# Nanobody swaps against a HigA antidote protein

The target is an addiction module antidote protein of the HigA family.

Target sequence: MVMFKPPHPGSLIAEYLEDNDISMRSLAKQLGVSAASLSKVSGGKASVSPEMALRLEAGLGISARLWLSMQAACDLHKARENTDVSGVPLHPGLVTSQGSDGTA

Starting nanobody, numbered sequentially: QVQLQESGGGLVQAGGSLRLSCTTSGRISKLRPISWFRQAPGEEREFVGAIILSVNAADYADSVKGRFTISRDNAKNTFYLQMNSLKTEDTAVYYCAANEQLRLEDPNEYAYWGQGTQVTVSS

Predicted complex (target, then binder):
């Protein structure tokens, strides 16, 4: 069982709407984006792009870097659940002590 | 209904480190950010950084990014500001503050404030 699931950045958008008692449409207008685009991000159906992160920084005062880092954490968490890397070797430039012919 | 108290201020040489603490009490469940501000004599309060409680993630002013770190100890309702590579321009009274709205940088939006703790960085 997964011990912790990182929060989706869309949760901050939802929190902002609730705290300020404004609609998705009103916030989207403030940010200069479509309501559909913002709604997808807020609901976790779309990723926060770098452009959206910059608009959220300007409009909400939360840095673009924070938006993108939260998105990356969510993406990585999901990828870890669905990606088998057991067959991926270290870069072949590393020399092991056993069974190799040594370095180039 | 929420009380904040800073501690850990003092005198430190440039290049040094200092850790400030902010102890919270009362009804903290409505809080959104816990933030640090600082005020040098004759200046307005300047945003330093905030931890957004709902997502347990911190955001920082450009002037301190990479040098300062905000963390929390949920068991003690305590928040920390770790200040590394201190410069004389970091000299100020440092305040912790809390807000019930998700707004970070404007001190006029904050409902709860500590009394402040003096940090003095000597050359």

Every structure and binding outcome here is computed, and nothing has been measured.

## The CDR2 and CDR3 loops

The first candidate changes the binder's alanine 58 to leucine, where alanine only grazes target Leu66. True or false: relative to the reference, meaning the best design so far, this swap would favor binding?

False; it is predicted to disfavor binding, so the starting design remains the reference. No reliable pose emerges, and so light an original contact does not explain the loss.

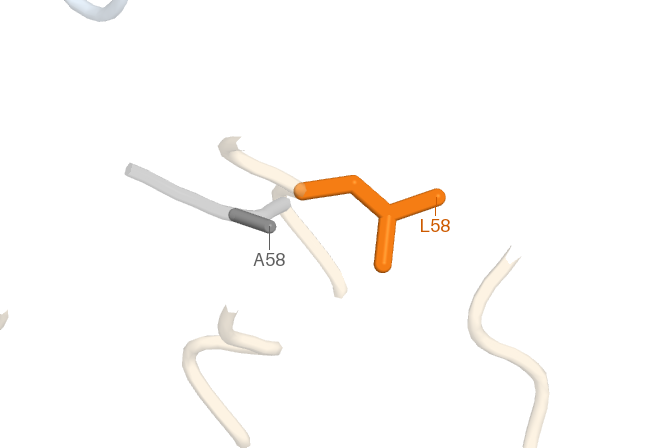
Alanine 58 to leucine, with the old side chain gray, the new one orange, and no target residue (blue in other close-ups) near enough to draw. Here and below, any dashes link polar atoms that lie close in one sampled model; only those that persist from model to model count as bonds in the text.

This candidate changes glutamate 100 to aspartate, leucine 102 to phenylalanine and arginine 103 to glutamine. Glu100 brushes target Asp19, and Arg103 hydrogen-bonds to target Asn20. Leu102 lies against target Leu12, Glu15 and Ile62, its backbone hydrogen-bonded to Asp19. Does predicted binding go up, go down or stay flat?

Down, sharply, with no dependable pose. Phenylalanine may crowd the leucine's site, but the three effects cannot be separated.

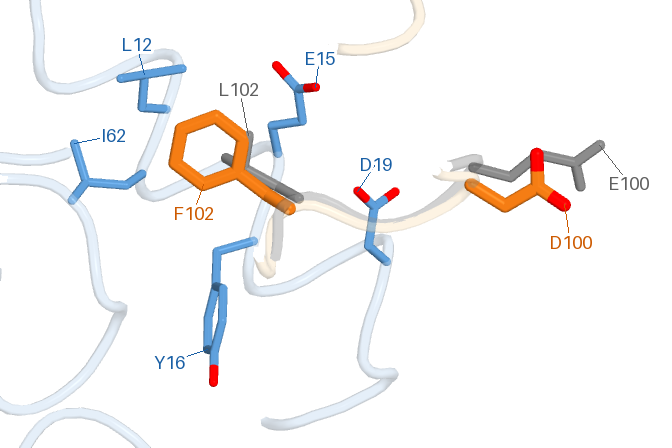
Leucine 102 to phenylalanine and glutamate 100 to aspartate, overlaid on the reference pose near target Leu12, Asp19 and Ile62.

The binder's Val55 nestles against target Pro7, Leu12 and Met70. What is the net effect of changing valine 55 to leucine?

A net loss in predicted binding, with the pose unresolved. Both residues are hydrophobic, so shape probably matters: leucine is longer and branches farther from the backbone.

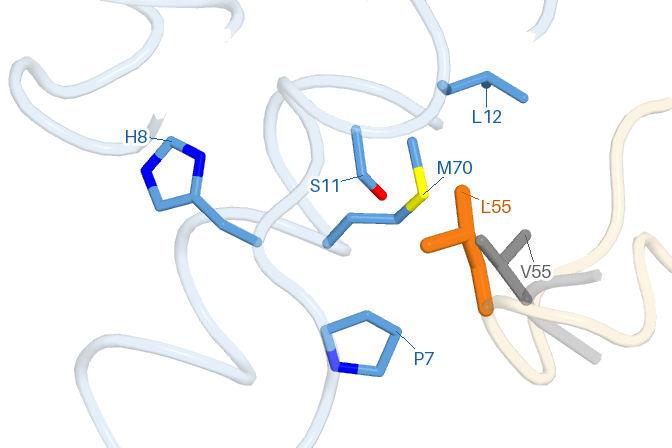
Valine 55 to leucine, beside target Pro7, Leu12 and Met70.

In CDR3, Glu105 scarcely reaches target Gly61. Is glutamate 105 to arginine bad news for binding?

No, good news: predicted binding rises, and this candidate becomes the reference. Arg105 rests on Gly61 and hydrogen-bonds to its backbone. The likely reason is that arginine can donate a hydrogen bond to a backbone carbonyl, which glutamate cannot.

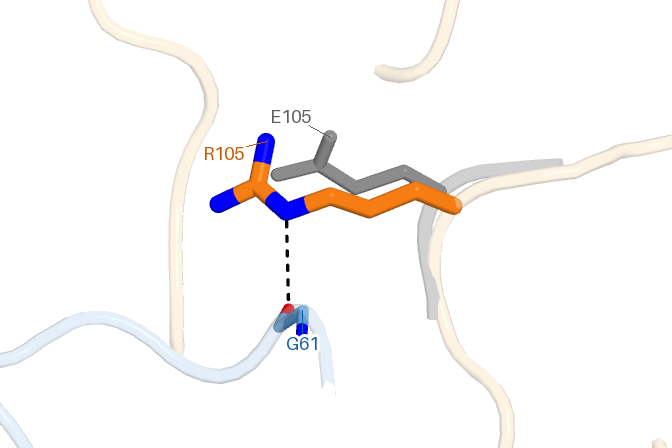
Glutamate 105 to arginine, beside target Gly61.

Next come valine 55 to isoleucine, alanine 57 to leucine and glutamine 101 to lysine. Val55 meets target Pro7, Leu12 and Met70, Ala57 grazes target Leu66, and Gln101 hydrogen-bonds to the backbone of target Asp19. Which bin fits: stronger binder, weaker binder or no change?

Stronger binder, as modelled, and all three swaps carry forward. Ile55 keeps valine's partners and Leu57 packs against Leu66, while Lys101 only skims target Asp19 and Asn20, and binder Ile52 loses target Ile62. Added hydrophobic contact at 57 may help, though no swap is isolated.

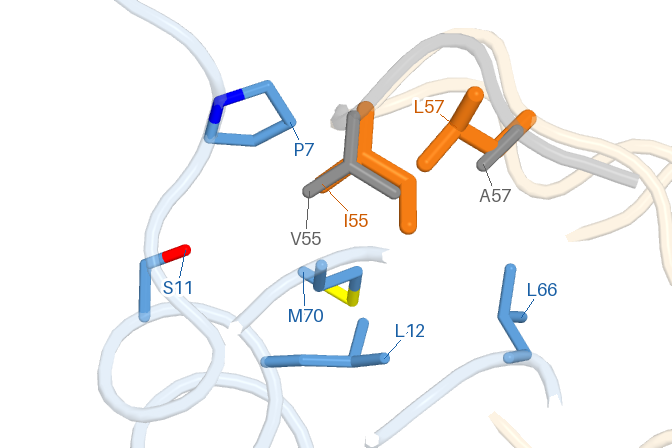
Valine 55 to isoleucine and alanine 57 to leucine, near target Pro7, Leu12, Leu66 and Met70.

## Polar contacts and their hydrophobic neighbors

Consider arginine 32 to histidine, aspartate 59 to tyrosine and leucine 102 to serine. Arg32 forms salt bridges with target Glu15 and Asp19, Asp59 hydrogen-bonds to target Ser63, and Leu102 sits among target Leu12, Glu15, Tyr16 and Ile62. Do these swaps reduce binding?

Yes, they greatly reduce predicted binding, leaving no trustworthy pose. Lost charge pairing, hydrogen bonding and packing could each contribute.

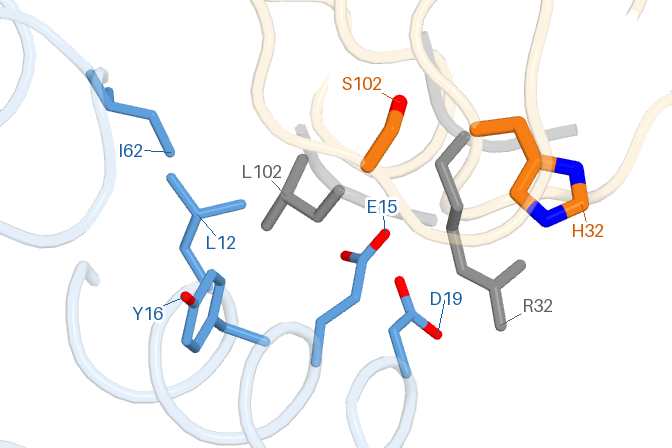
Leucine 102 to serine and arginine 32 to histidine, overlaid on the reference pose near target Glu15, Tyr16 and Asp19.

The binder's Ile55 touches target Pro7, Leu12 and Met70, while its Asn56 has no steady partner. True or false: isoleucine 55 to valine with asparagine 56 to aspartate would favor binding?

False; predicted binding is about the same, and the reference stays. Val55 keeps those contacts and Asp56 finds none, while binder Ile52 regains target Ile62 and binder Leu57 reaches target Met70. Valine and isoleucine, both branched at the beta carbon, seem to fit similarly.

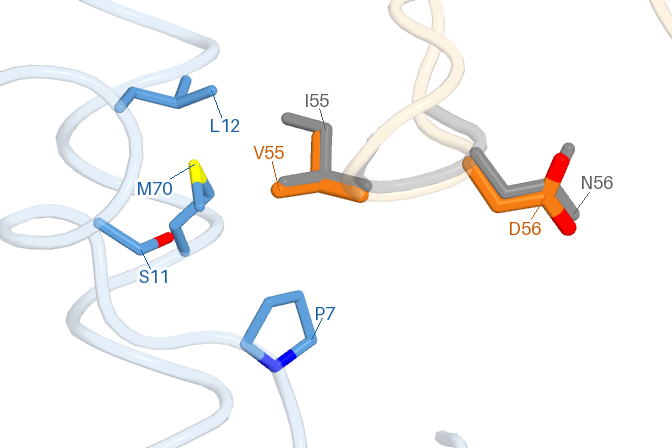
Isoleucine 55 to valine and asparagine 56 to aspartate, near target Pro7, Leu12 and Met70.

In CDR3, Leu102 and Leu104 both lean on target Ile62, with Leu102 also meeting target Leu12, Glu15 and Tyr16. Up, down or flat: where do leucine 102 to isoleucine and leucine 104 to tyrosine send predicted binding?

Down. Ile102 keeps leucine's contacts, and Tyr104 adds target Leu66 and a hydrogen bond to the backbone of target Ser63. Among other shifts, binder Asp59 loses its bond to that backbone but gains a salt bridge with target Arg65, and binder Arg32 and Ile52 lose some packing. The new contacts may displace better ones, although the cause is unclear.

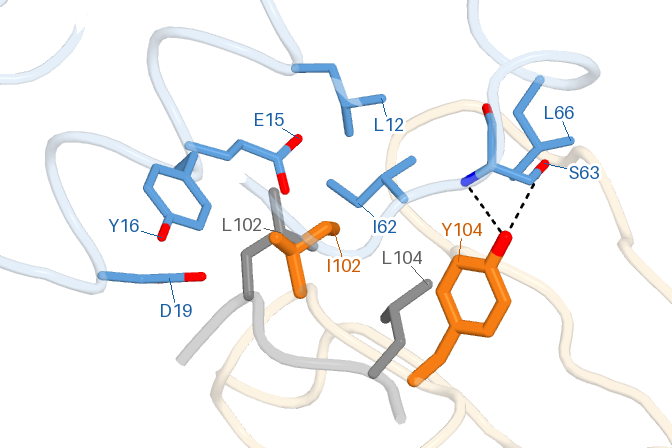
Leucine 102 to isoleucine and leucine 104 to tyrosine, near target Tyr16, Ile62, Ser63 and Leu66.

The binder's Ile55 covers target Pro7, Leu12 and Met70, and its Lys101 skims target Asp19 and Asn20. What is the net effect of isoleucine 55 to leucine with lysine 101 to asparagine?

A large net loss in computed binding, without a reliable pose. This fits leucine's earlier setback at 55, though Asn101 may add to it.

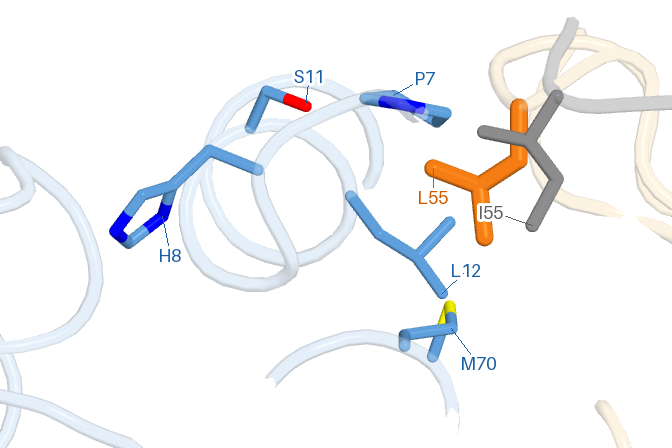
Isoleucine 55 to leucine, beside target Pro7, Leu12 and Met70.

In CDR1, Arg32 lies along target Glu15 and Asp19 and pairs with their charges. Is arginine 32 to lysine bad news for binding?

No, the prediction is neutral, and the reference keeps arginine. Lys32 gives up the packing but retains both salt bridges, suggesting that positive charge matters most here.

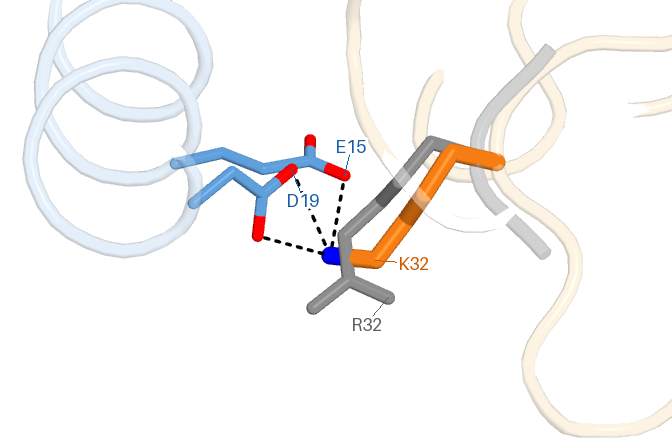
Arginine 32 to lysine, beside target Glu15 and Asp19.

Now take isoleucine 55 to valine with arginine 103 to isoleucine. Ile55 contacts target Pro7, Leu12 and Met70, and Arg103 hydrogen-bonds to target Asn20. Is this a stronger binder, a weaker binder or no change?

A stronger binder by prediction, and the new reference. Val55 holds the same patch, while Ile103 hardly reaches Asn20. Binder Leu57 shifts from target Leu66 to Met70, and binder Lys101 settles against target Asp19. Valine's earlier neutral showing points tentatively to position 103, but neither swap is tested alone, and the contacts offer no clear explanation.

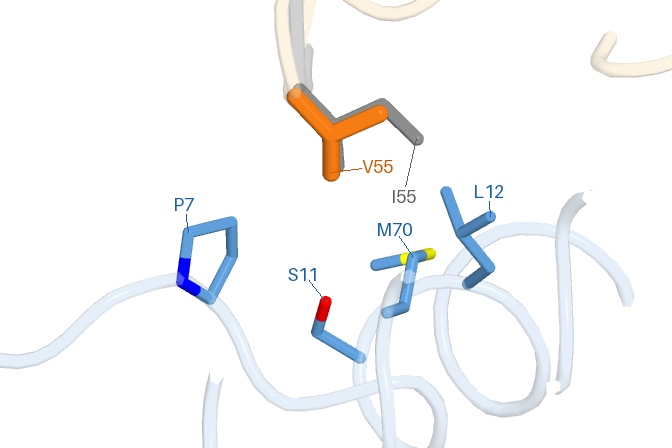
Isoleucine 55 to valine, beside target Pro7, Leu12 and Met70.

The binder's Asp59 hydrogen-bonds to both the side chain and backbone of target Ser63, and touches target Leu66. Does aspartate 59 to alanine reduce binding?

Yes, predicted binding falls steeply, and the pose becomes uncertain. Alanine's methyl group can make neither hydrogen bond, so these bonds probably anchor CDR2.

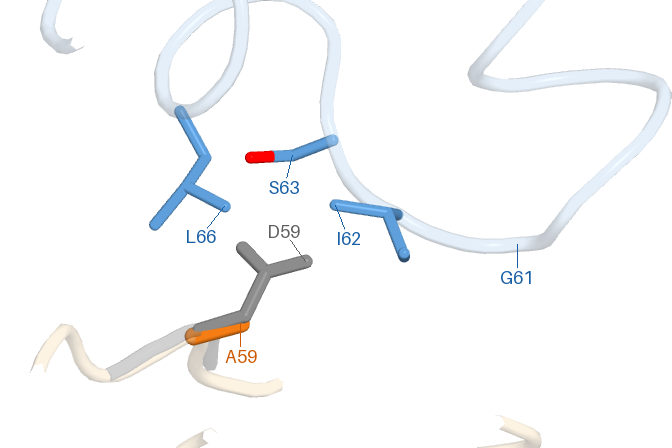
Aspartate 59 to alanine, beside target Ser63 and Leu66.

## The surface around target Leu12 and Ile62

The binder's Leu102 sits among target Leu12, Glu15, Tyr16 and Ile62, its backbone bonded to target Asp19. True or false: leucine 102 to lysine would favor binding?

False; it is predicted to disfavor binding strongly. Lys102 keeps Leu12 and Ile62 and forms a salt bridge with Glu15, but loses the packing against Glu15 and Tyr16 and the backbone bond. Binder Lys101 also slips off Asp19, while binder Leu57 regains target Leu66. The salt bridge apparently cannot repay placing a charge in a largely hydrophobic site.

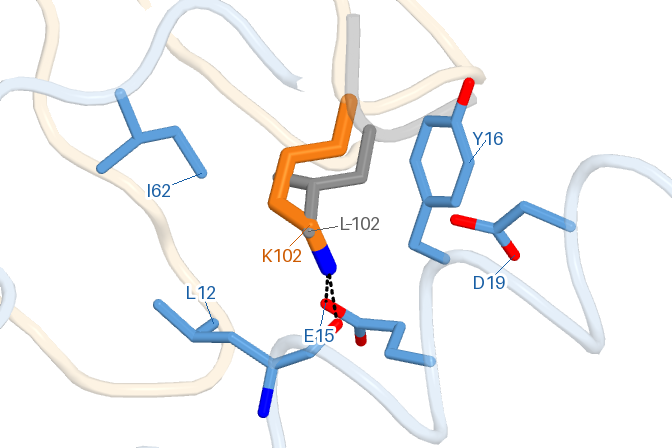
Leucine 102 to lysine, among target Leu12, Glu15, Tyr16, Asp19 and Ile62.

The binder's Ser54 hydrogen-bonds to target Glu15, which binder Leu102 also touches. With serine 54 to valine and leucine 102 to phenylalanine, is predicted binding up, down or flat?

Far down, with no credible pose. Valine lacks serine's hydroxyl and phenylalanine may be too bulky; either could be responsible.

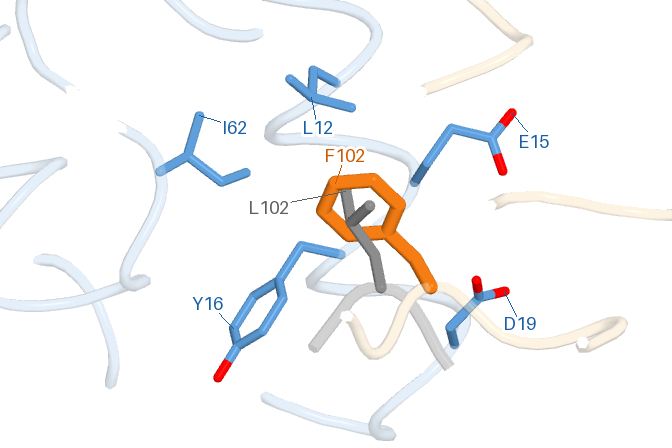
Leucine 102 to phenylalanine, among target Leu12, Glu15, Tyr16 and Ile62.

The binder's Arg32 pairs with target Glu15 and Asp19, and its Lys101 rests on that same aspartate. What is the net effect of arginine 32 to asparagine with lysine 101 to tryptophan?

A heavy net loss in modelled binding, with no settled pose. Removing two positive charges beside an acidic helix is a plausible cause, as is tryptophan's bulk.

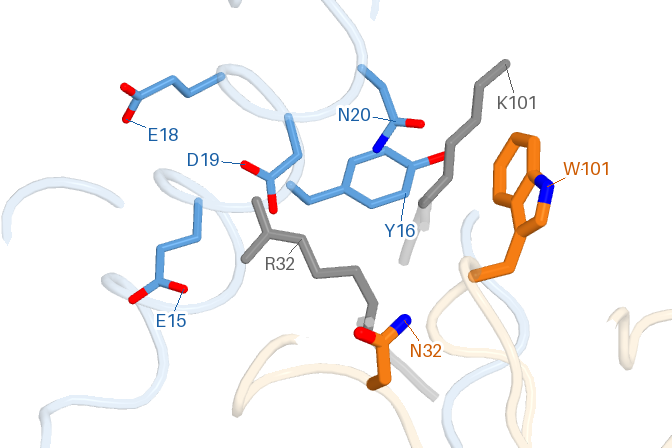
Arginine 32 to asparagine and lysine 101 to tryptophan, near target Glu15, Glu18, Asp19 and Asn20.

Another candidate changes alanine 58 to leucine, leucine 102 to glycine and isoleucine 103 to methionine. Ala58 and Ile103 only brush target Leu66 and Asn20 respectively, while Leu102 spans target Leu12, Tyr16 and Ile62. Is this bad news for binding?

Yes, predicted binding suffers badly, and no firm pose appears. Glycine presumably leaves the leucine's site empty and loosens the loop, and Leu58 is already unfavorable alone.

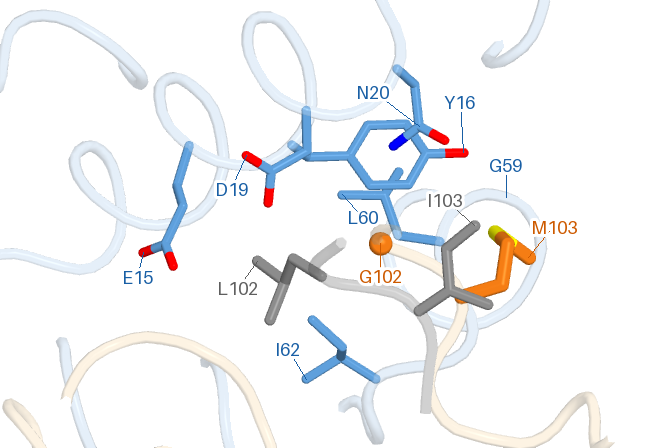
Leucine 102 to glycine and isoleucine 103 to methionine, overlaid on the reference pose near target Tyr16, Asn20 and Ile62.

Take serine 54 to arginine, aspartate 59 to proline and leucine 102 to arginine. Ser54 and Asp59 hydrogen-bond to target Glu15 and Ser63 respectively, and Leu102 lies against target Leu12, Tyr16 and Ile62. Which bin applies: stronger, weaker or unchanged?

A much weaker binder is predicted, with no dependable pose. This agrees with the single swaps at 59 and 102, though each change's share is unknown.

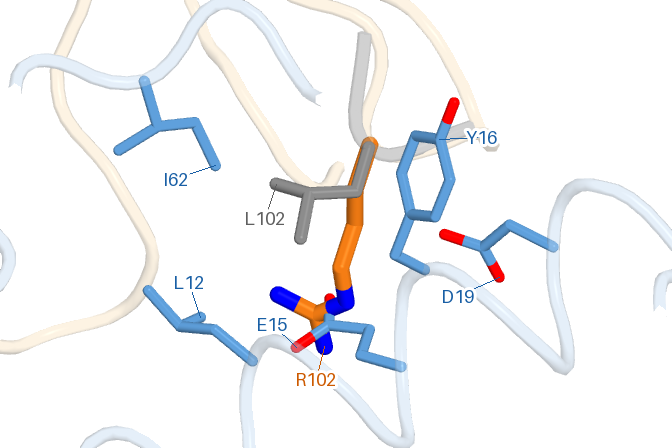
Leucine 102 to arginine, overlaid on the reference pose near target Leu12, Glu15 and Ile62.

The binder's Val55 meets target Pro7, Leu12 and Met70, its Leu57 shares Met70, and its Leu104 touches target Ile62. Do valine 55 to tryptophan, leucine 57 to isoleucine and leucine 104 to methionine reduce binding?

Yes, by a wide predicted margin, and the new contacts cannot be assigned. Tryptophan may overfill a site that disfavors even leucine, but the other swaps could contribute.

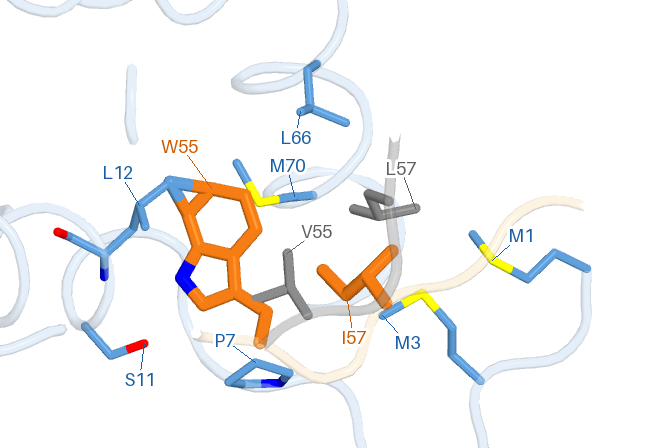
Valine 55 to tryptophan and leucine 57 to isoleucine, near target Pro7, Leu12, Leu66 and Met70.

The binder's Ile52 and Leu102 both touch target Leu12 and Ile62, and its Arg105 bonds to target Gly61. True or false: isoleucine 52 to phenylalanine, leucine 102 to glutamate and arginine 105 to tyrosine would favor binding?

False; together they strongly disfavor predicted binding and leave the pose undetermined. Glutamate would bring negative charge near target Glu15 and Asp19, and the two aromatic rings may also disrupt useful contacts.

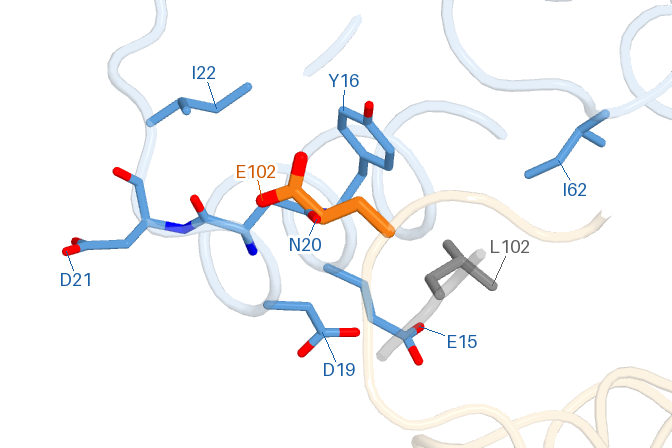
Leucine 102 to glutamate, overlaid on the reference pose near target Glu15, Tyr16 and Asp19.

## The whole interface

The best design carries alanine 57 to leucine, glutamine 101 to lysine, arginine 103 to isoleucine and glutamate 105 to arginine, with position 55 back at valine. It is predicted to bind far better than the start, through a confidently modelled interface.

Final sequence: QVQLQESGGGLVQAGGSLRLSCTTSGRISKLRPISWFRQAPGEEREFVGAIILSVNLADYADSVKGRFTISRDNAKNTFYLQMNSLKTEDTAVYYCAANEKLILRDPNEYAYWGQGTQVTVSS

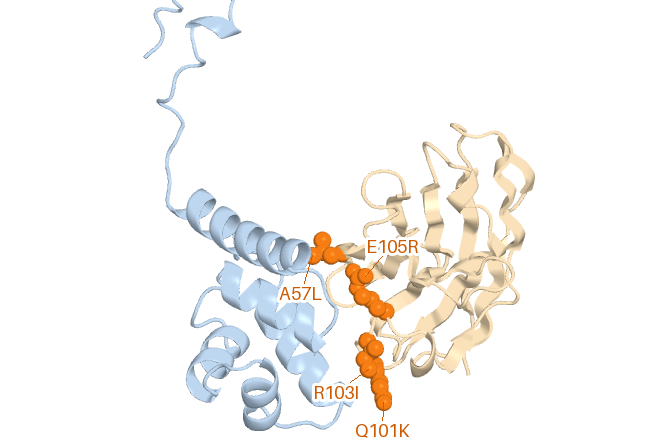
The final complex, with the target pale blue, the binder pale orange and side chains that differ from the start as orange spheres.

The predictions favor a closely fitted hydrophobic center on the binder: leucine at 102 against target Leu12, Tyr16 and Ile62, and valine or isoleucine at 55 against target Pro7, Leu12 and Met70. The binder's Ile52, Leu57 and Leu104 extend that packing.

Around this center, they favor arginine or lysine at 32 for target Glu15 and Asp19, aspartate at 59 for target Ser63, and arginine at 105 for the backbone of target Gly61. The binder's Ser54, Lys101 and Ile103 belong to the best combination but are never tested singly.

They disfavor leucine at 55 or 58, removing the hydrogen bonds at 59, and replacing Leu102, since every candidate that does so fares worse. On this target, even a similar side chain or a variant with a new salt bridge can lower predicted binding.